Designing a nanobody against a muconolactone isomerase domain-containing protein

The target, a muconolactone isomerase domain-containing protein from Bacteroidota (possibly one domain of it): MNRIILNITCELDKVPNIDVLLPKEFARGEELKQEGVLEHLFLKDNRMGAVLVFKDVDEARAQKIATSFPLFKYFEIDYIIADKLY

The starting nanobody: EVQLVESGGGLVQPGGSLRLSCAASGVTISNYISGWFRQAPGKGREFVATHLTRGSETRTNYADSVKGRFTISRDNAGNSVYLQMNSLRAEDTAVYYCLFILFYGGSYGYAEGYWGQGTQVTVSS

Predicted structure:
């Protein structure tokens, strides 16, 4: 099954107005979870971002969805196309 | 396990008031954001208000559409957050969800968010 993995780097402690933006980010994440697009979210051990797993979208669609994150302009995103084997 | 229970919704006439409550259980951390979002049918979750506690730092934020009408507050002794809604309008009709975002070590880089199941607010004459 096809997956798009978003390897997101962001130093949240340096984002201005993070106390407003982070709740909005969680709201957008919840919407994507309810739509079945956001399958998994992992926080990186280094506290410098997250790994998201998108389901049932191609890379172009994943890139468009990523622009809807309130924190998008503070993200560096590496997109990985993968097949889920297990 | 963190659990959030909203209450206080209902049917009210335009110009009326309601007070929403969100009781959190299983919360043992002193650095967090609590807040309220709302969702009307066919729409996304709209930001309403947040309250930040991070060490001695506290801050509140409101959506422009509710400033001067809504007030977020907290129970000083407990893990409850409230939304006092005054001068209610038809456009305030939505399911209201409370949100807690817990920060370990006070860092936004490691935050866990929790949502309640929602409480309906209907403003209709």
């Amino acid at each position: 099954m096809n997956r798009i993995i978003l390897n997101i780097t962001c130093e949240l402690d340096k984002v201005p107005n993070i106390d407003v933006l982070l709740p909005k980010e969680f709201a957008r994440g919840e919407e994507l979870k309810q739509e079945g697009v956001l399958e998994h979210l992992f926080l990186k051990d280094n506290r410098m971002g997250a790994v998201l797993v998108f389901k049932d979208v191609d890379e172009a669609r994943a890139q468009k969805i990523a622009t809807s994150f309130p924190l998008f302009k503070y993200f560096e995103i590496d997109y990985i196309i993968a097949d889920k084997l297990y | 396990e963190v659990q959030l229970v909203e209450s206080g919704g209902g049917l009210v006439q335009p110009g009326g008031s309601l007070r929403l409550s969100c009781a959190a259980s299983g919360v043992t951390i002193s650095n967090y954001i609590s807040g309220w979002f709302r969702q009307a049918p066919g729409k996304g979750r709209e930001f309403v208000a947040t309250h930040l506690t991070r060490g001695s730092e506290t801050r509140t934020n409101y959506a422009d559409s509710v400033k001067g009408r809504f007030t977020i507050s907290r129970d000083n002794a407990g893990n409850s957050v409230y939304l006092q809604m005054n001068s209610l309008r038809a456009e305030d009709t939505a399911v209201y969800y409370c949100l807690f975002i817990l920060f370990y070590g006070g860092s936004y880089g490691y935050a866990e968010g929790y949502w309640g199941q929602g409480t309906q607010v209907t403003v209709s004459s």

The site is mostly helical. The target's Leu22, Pro23, Phe26 and Ala27 form a nonpolar patch, bordered by Asp19, Lys24, Glu30 and Glu31, with Asp13, Leu43 and Arg47 also within reach. The nanobody meets this surface with its three CDR loops and several framework residues. Numbering is sequential along each chain.

All structures and changes in binding here are computed, not measured in the lab. Each step mutates the working design, the best so far, and is compared with it.

Q: What does G113P do in CDR3?

A: It outperforms the start in silico and becomes the working design. Glycine only grazes the target's Phe26, whereas proline rests against the aromatic ring, and the binder's Trp115 gains a hydrogen bond to target Glu30. Proline also restricts the backbone, which may help hold the loop in place.

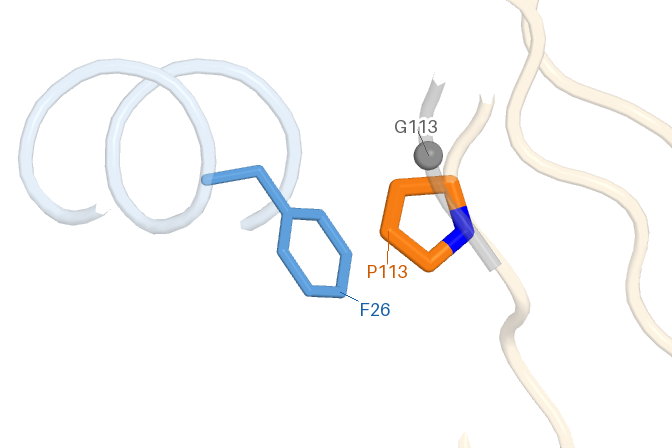
G113P beside target Phe26, with the old side chain gray, the new one orange and target residues blue. Throughout, dashed lines are the polar contacts of just the one model drawn; only those that persist from model to model count as bonds in the text.

Q: What about S107T + Y110F + E112Y, all in CDR3?

A: Predicted affinity is about unchanged, so none is kept. Thr107 retains serine's hydrogen bond to target Asp13 and adds contact with target Arg47. Phe110 lies against that arginine as tyrosine does, and Tyr112 reaches target Leu43, where glutamate has no lasting contact. Extra contacts need not add up to a gain.

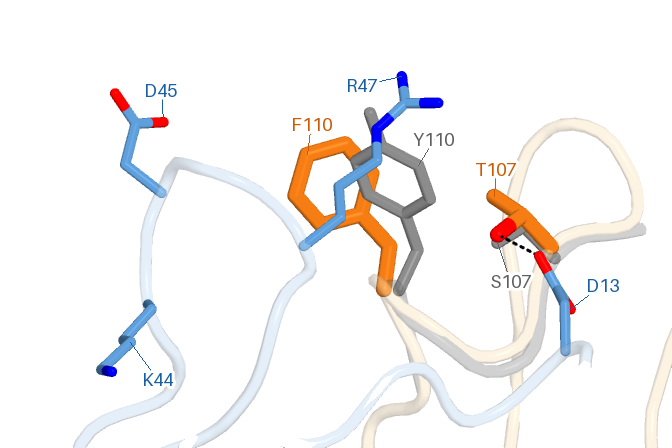
S107T and Y110F with target Asp13, Lys44, Asp45 and Arg47.

Q: How does I101L fare in CDR3?

A: It performs on a par with the working design in silico and is set aside. Both isomers cover the target's Leu22, Pro23 and Phe26, so this nonpolar patch seems to accept either branching pattern.

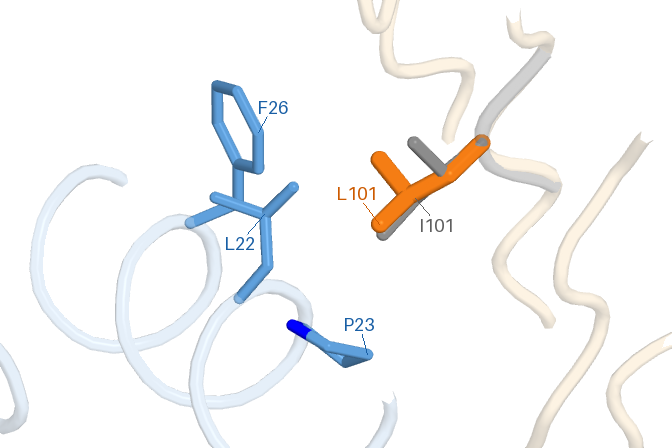
I101L with target Leu22, Pro23 and Phe26.

Q: What happens with L99D, nearby in CDR3?

A: Predicted affinity decreases sharply. Leu99 sits against the target's Pro23, but with aspartate no reliable bound arrangement emerges, so its contacts cannot be read. A likely reason is the cost of burying a charge against a ring that offers it no hydrogen bond.

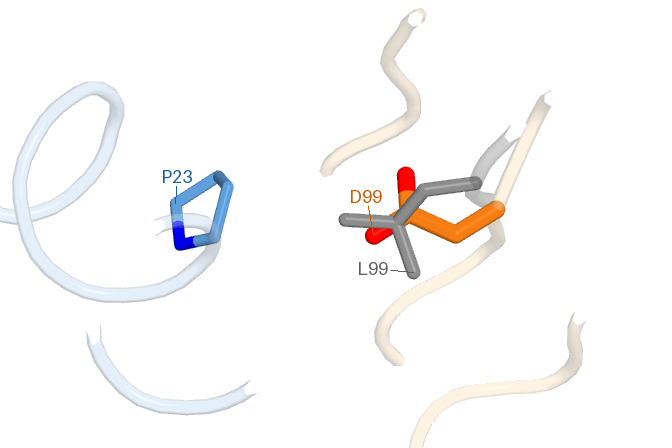
L99D beside target Pro23.

Q: And P113I?

A: It underperforms in silico, and proline stays. Isoleucine still touches the target's Phe26, so that contact does not explain the difference. Proline's compact shape or constrained backbone may matter beyond simply being nonpolar.

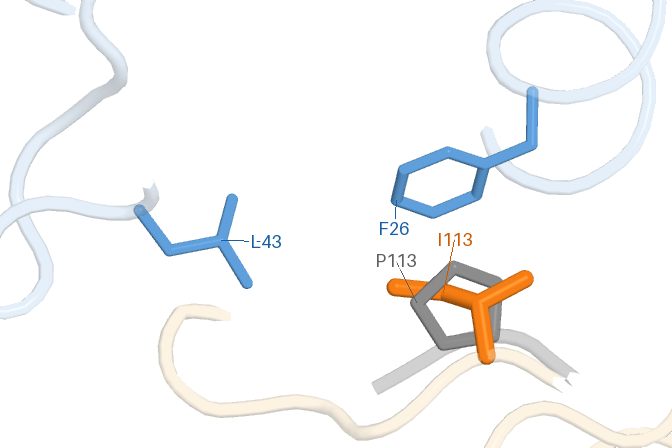
P113I with target Phe26 and Leu43.

Q: What comes of I29S + I101L + S107T?

A: Predicted affinity increases, and all three enter the working design. Position 29, in CDR1, has no persistent contact with the target either way. Leu101 covers the same patch as isoleucine, while Thr107 keeps the hydrogen bond to target Asp13 and adds target Arg47. The binder's Phe47 gains target Val20, and its Tyr108 loses target Leu12. I101L alone is neutral and the other two are never tested singly, so the credit belongs to the set.

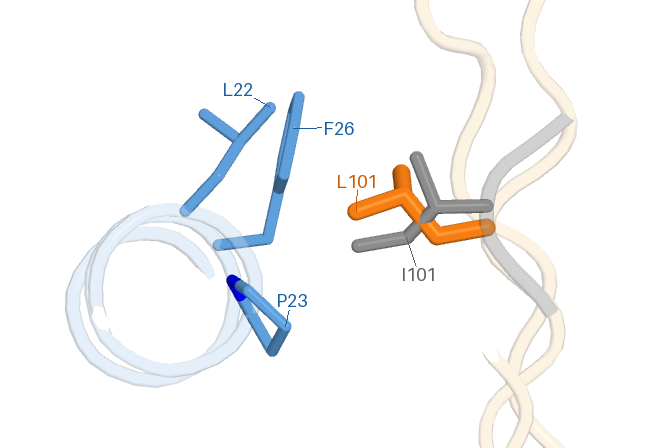
I101L with target Leu22, Pro23 and Phe26.

Q: What does I33V do in CDR1?

A: This mutant underperforms in silico. Isoleucine spans the target's Asp19 and Pro23, while valine, one carbon smaller, keeps only Asp19. The binder's Thr107 also slips off target Arg47. The side chain may need its length to reach the proline.

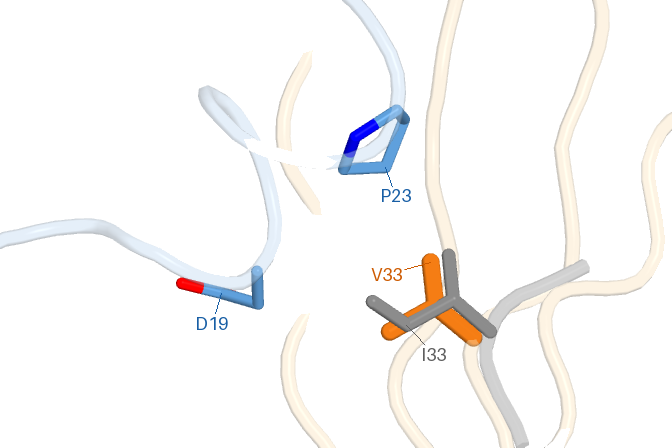
I33V with target Asp19 and Pro23.

Q: How does I33L + L99F + L101D turn out?

A: There is a large decrease in predicted affinity. Leu33 and Phe99 preserve their predecessors' contacts, but Asp101 leaves the target's Pro23 and only skims Leu22 and Phe26. The binder's Thr107 and Tyr108 lose their hydrogen bonds to target Asp13, although its Tyr104 picks up target Arg47 and its Tyr110 target Leu22. A charge on the nonpolar patch is the natural suspect, but it is not isolated.

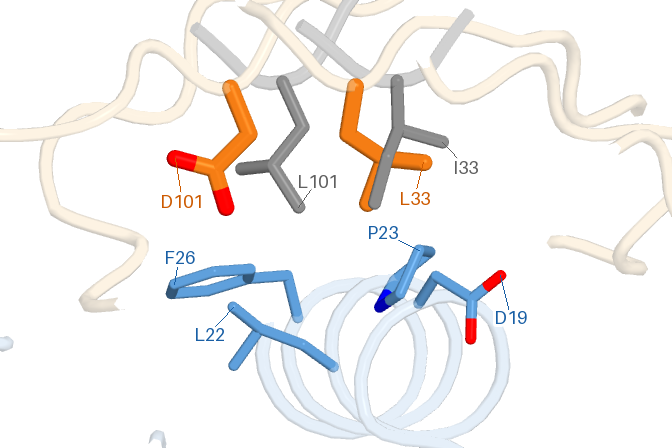
I33L and L101D with target Asp19, Leu22, Pro23 and Phe26.

Q: What about T50Y + L101T + Y110F?

A: It underperforms badly in silico. In CDR2, Tyr50 trades threonine's contact with target Pro23 for Asp19 and Val20, hydrogen bonding to the aspartate. The binder's Asn61 loses both those partners and its Phe47 loses Val20, as though displaced. Thr101 holds only target Phe26, and Phe110 stays on target Arg47. Crowding and thinner coverage of the patch could both contribute.

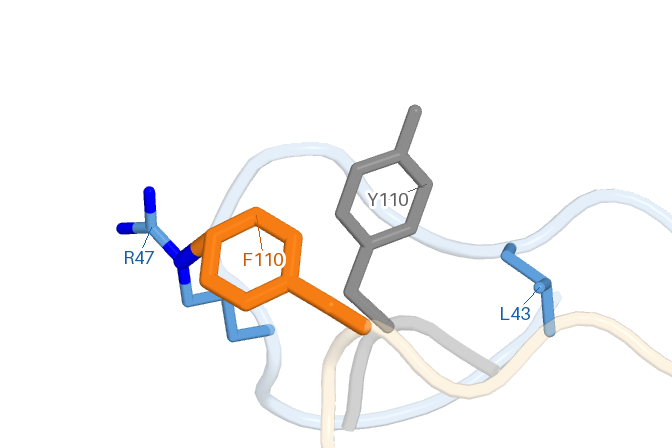
Y110F with target Leu43 and Arg47.

Q: What is the effect of F103A in CDR3?

A: Predicted affinity decreases. Phe103 touches target Leu22 in the starting design, but here neither it nor alanine has a stable contact. The losses lie elsewhere: binder Ile33 leaves target Pro23, and binder Thr107 leaves target Asp13 and Arg47. The ring may support the shape of the loop.

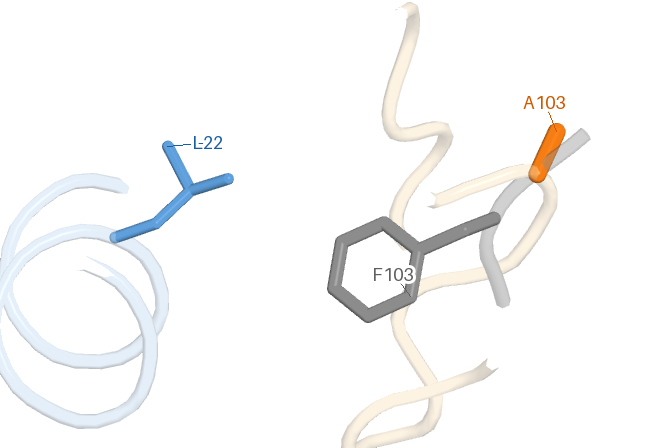
F103A near target Leu22.

Q: How does R59K compare, in CDR2?

A: It roughly ties in silico, and arginine stays. Lysine keeps the salt bridge to the target's Asp19 and also leans against it, while binder Phe47 loses target Val20. Either positive side chain appears to suit this acidic partner.

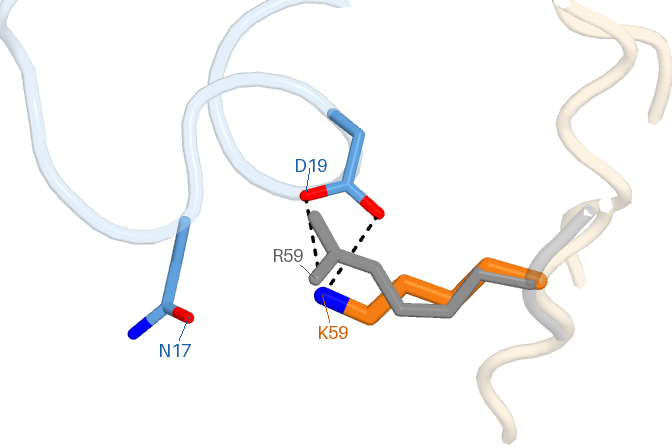
R59K with target Asn17 and Asp19.

Q: And L52F, in the same loop?

A: The mutant underperforms in silico. Phenylalanine presses against target Asp19, which leucine only brushes. Meanwhile binder Thr107 loses target Asp13 and Arg47, and binder Tyr108 swaps target Leu22 for Leu12. The larger ring may shift the fit at CDR3's expense.

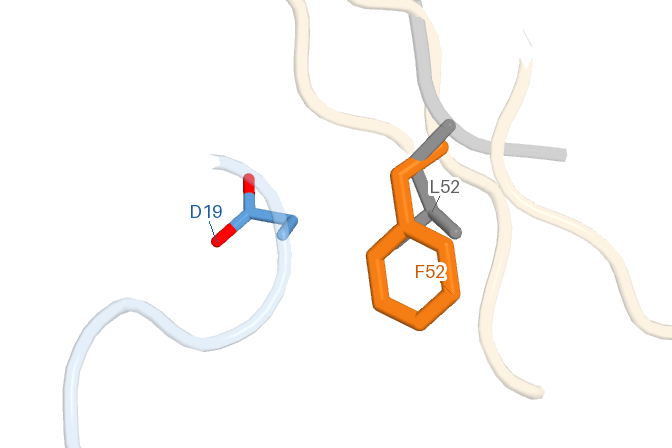
L52F beside target Asp19.

Q: What does P113G do in the current working design?

A: Predicted affinity decreases. Contact with the target's Phe26 fades and binder Trp115 loses its hydrogen bond to target Glu30, although binder Phe103 regains target Leu22. This mirrors the first step and supports proline's value in a second background.

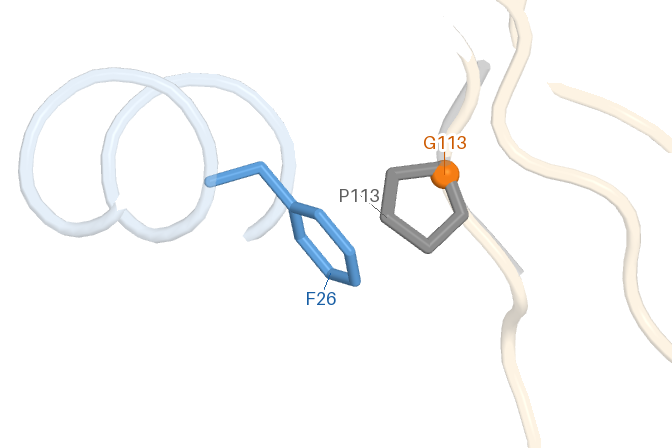
P113G beside target Phe26.

Q: What follows from I33T + Y108H + G109T?

A: The combination underperforms by a wide margin in silico. Thr33 hardly reaches the target's Asp19 and Pro23. In CDR3, His108 gives up tyrosine's backbone hydrogen bond to target Asp13 and its nonpolar contacts with Ile18 and Leu22. Thr109 meets target Met48, where glycine has only glancing contacts nearby. Hydrogen bonds from binder Asn61 to target Asp19 and binder Thr107 to target Asp13 also vanish. With so much disturbed, no single mutation can be blamed.

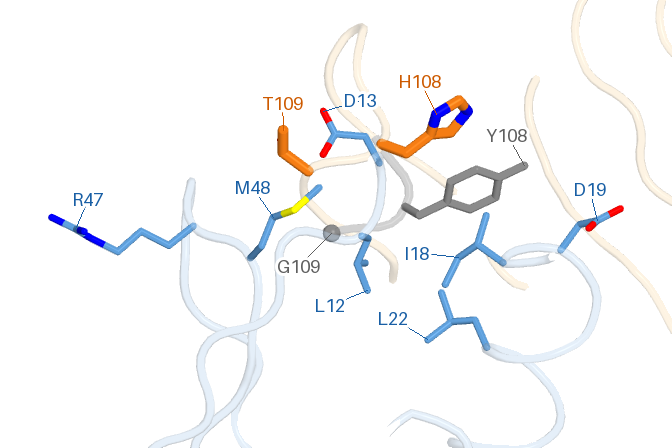
Y108H and G109T with target Leu12, Asp13, Ile18, Asp19, Leu22, Arg47 and Met48.

Q: How does P113W fare?

A: Predicted affinity decreases steeply. Tryptophan keeps the target's Phe26 and reaches Leu41 too, but binder Arg45 loses target Ala27 and binder Trp115 loses its hydrogen bond to target Glu30. The bulky ring probably pushes its neighbours out of position, and it lacks proline's backbone restraint.

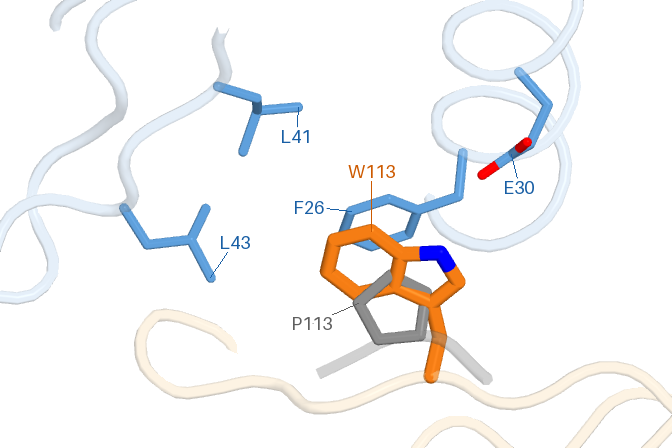
P113W with target Phe26, Glu30, Leu41 and Leu43.

Q: What does I33L do on its own?

A: Predicted affinity holds about level, and isoleucine stays. Leucine keeps the target's Pro23 and lets go of Asp19. Binder Arg59 settles against that aspartate, binder Ala111 gains target Phe26, and binder Phe47 loses target Val20. Set beside valine, this suggests that Pro23 is the more valuable partner for position 33.

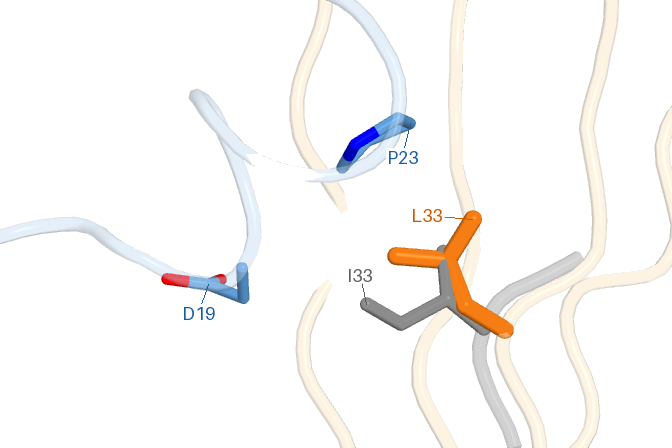
I33L with target Asp19 and Pro23.

Q: What about R59Y + G109A + Y110Q?

A: It underperforms in silico. Tyr59 loses the salt bridge to target Asp19 and finds no regular partner. Binder Asn61 also loses its hydrogen bond to that aspartate, though binder Tyr108 now touches it. Ala109 and Gln110 both lie against target Arg47. Weaker polar pairing with Asp19 is a plausible cause, but the other mutations may share responsibility.

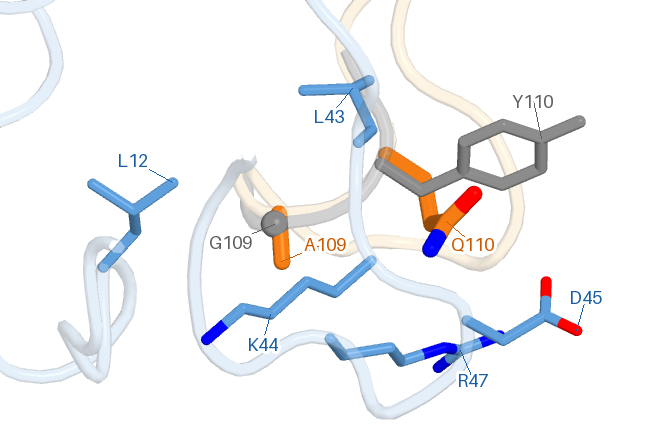
G109A and Y110Q with target Leu12, Leu43, Lys44, Asp45 and Arg47.

Q: How does L101I + A111P + P113A perform?

A: Predicted affinity decreases greatly. Ile101 covers the usual patch and Ala113 still meets target Phe26. Pro111 contacts target Leu12, whereas alanine lightly brushes Leu22, Phe26 and Leu43. Binder Thr107 and Tyr108 both lose their hydrogen bonds to target Asp13. Removing one proline and adding another may reshape CDR3, though their effects cannot be separated.

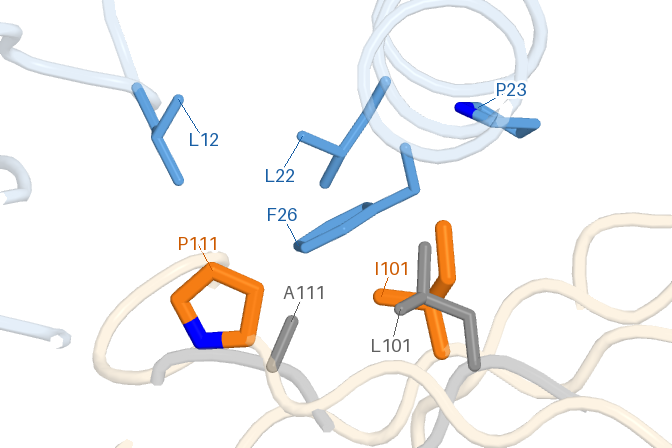
L101I and A111P with target Leu12, Leu22, Pro23 and Phe26.

Q: What happens with R59K + L101F + Y110R?

A: It underperforms heavily in silico. Lys59 keeps the salt bridge to target Asp19, Phe101 covers the same patch as leucine, and Arg110 leaves target Arg47 for a salt bridge with target Asp45. However, binder Thr107 loses target Asp13 and Arg47, and binder Trp115 loses target Phe26. Since R59K alone is neutral, suspicion falls on the bulk at 101, the charge at 110, or both.

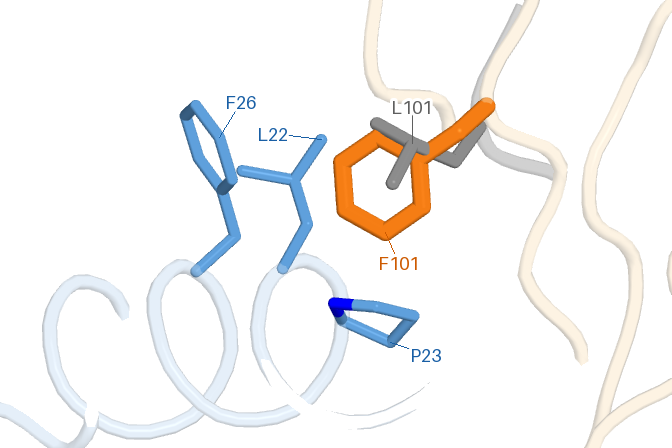
L101F with target Leu22, Pro23 and Phe26.

The overall best design comes from the sixth step and carries I29S + I101L + S107T + G113P. It far outperforms the start in silico, and its interface is predicted with confidence.

Its sequence: EVQLVESGGGLVQPGGSLRLSCAASGVTSSNYISGWFRQAPGKGREFVATHLTRGSETRTNYADSVKGRFTISRDNAGNSVYLQMNSLRAEDTAVYYCLFLLFYGGTYGYAEPYWGQGTQVTVSS

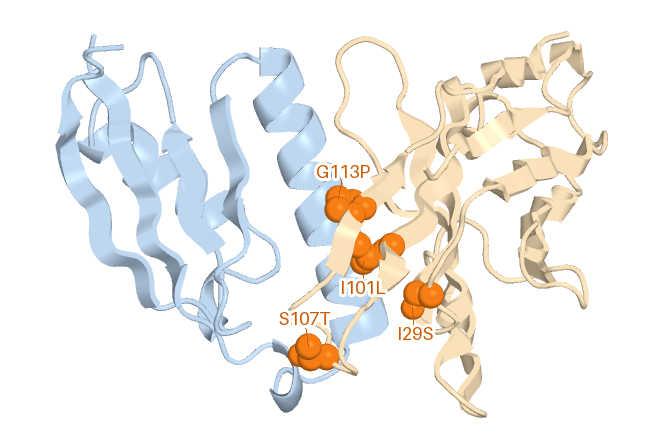
The final complex, with the target pale blue, the binder pale orange and side chains that differ from the start as orange spheres.

What does this target want from a binder? The predictions favor nonpolar side chains of moderate size over the target's Leu22, Pro23 and Phe26: isoleucine or leucine at binder positions 33 and 101, leucine at 99, and proline at 113, which beats glycine, isoleucine and tryptophan. The binder's Phe37, Arg45, Phe47 and Trp115 extend the interface along the helix, though they are never mutated.

Around that core, the predictions favor polar partners for the target's acids. Arginine or lysine at binder position 59, together with Asn61, meets target Asp19. The binder's Thr107 and the backbone of its Tyr108 hydrogen bond to target Asp13, and its Trp115 to target Glu30. Binder Tyr110 lies against target Arg47, and Phe103 seems worth keeping even without a lasting contact.

The predictions argue against a charge at binder position 99, a shorter side chain at 33, and added bulk at 52 or 113. Polar residues at 101 and tyrosine at 50 also look unfavorable, though only on evidence from combined mutations. In these models, a new contact is a poor trade when it costs the hydrogen bonds already in place.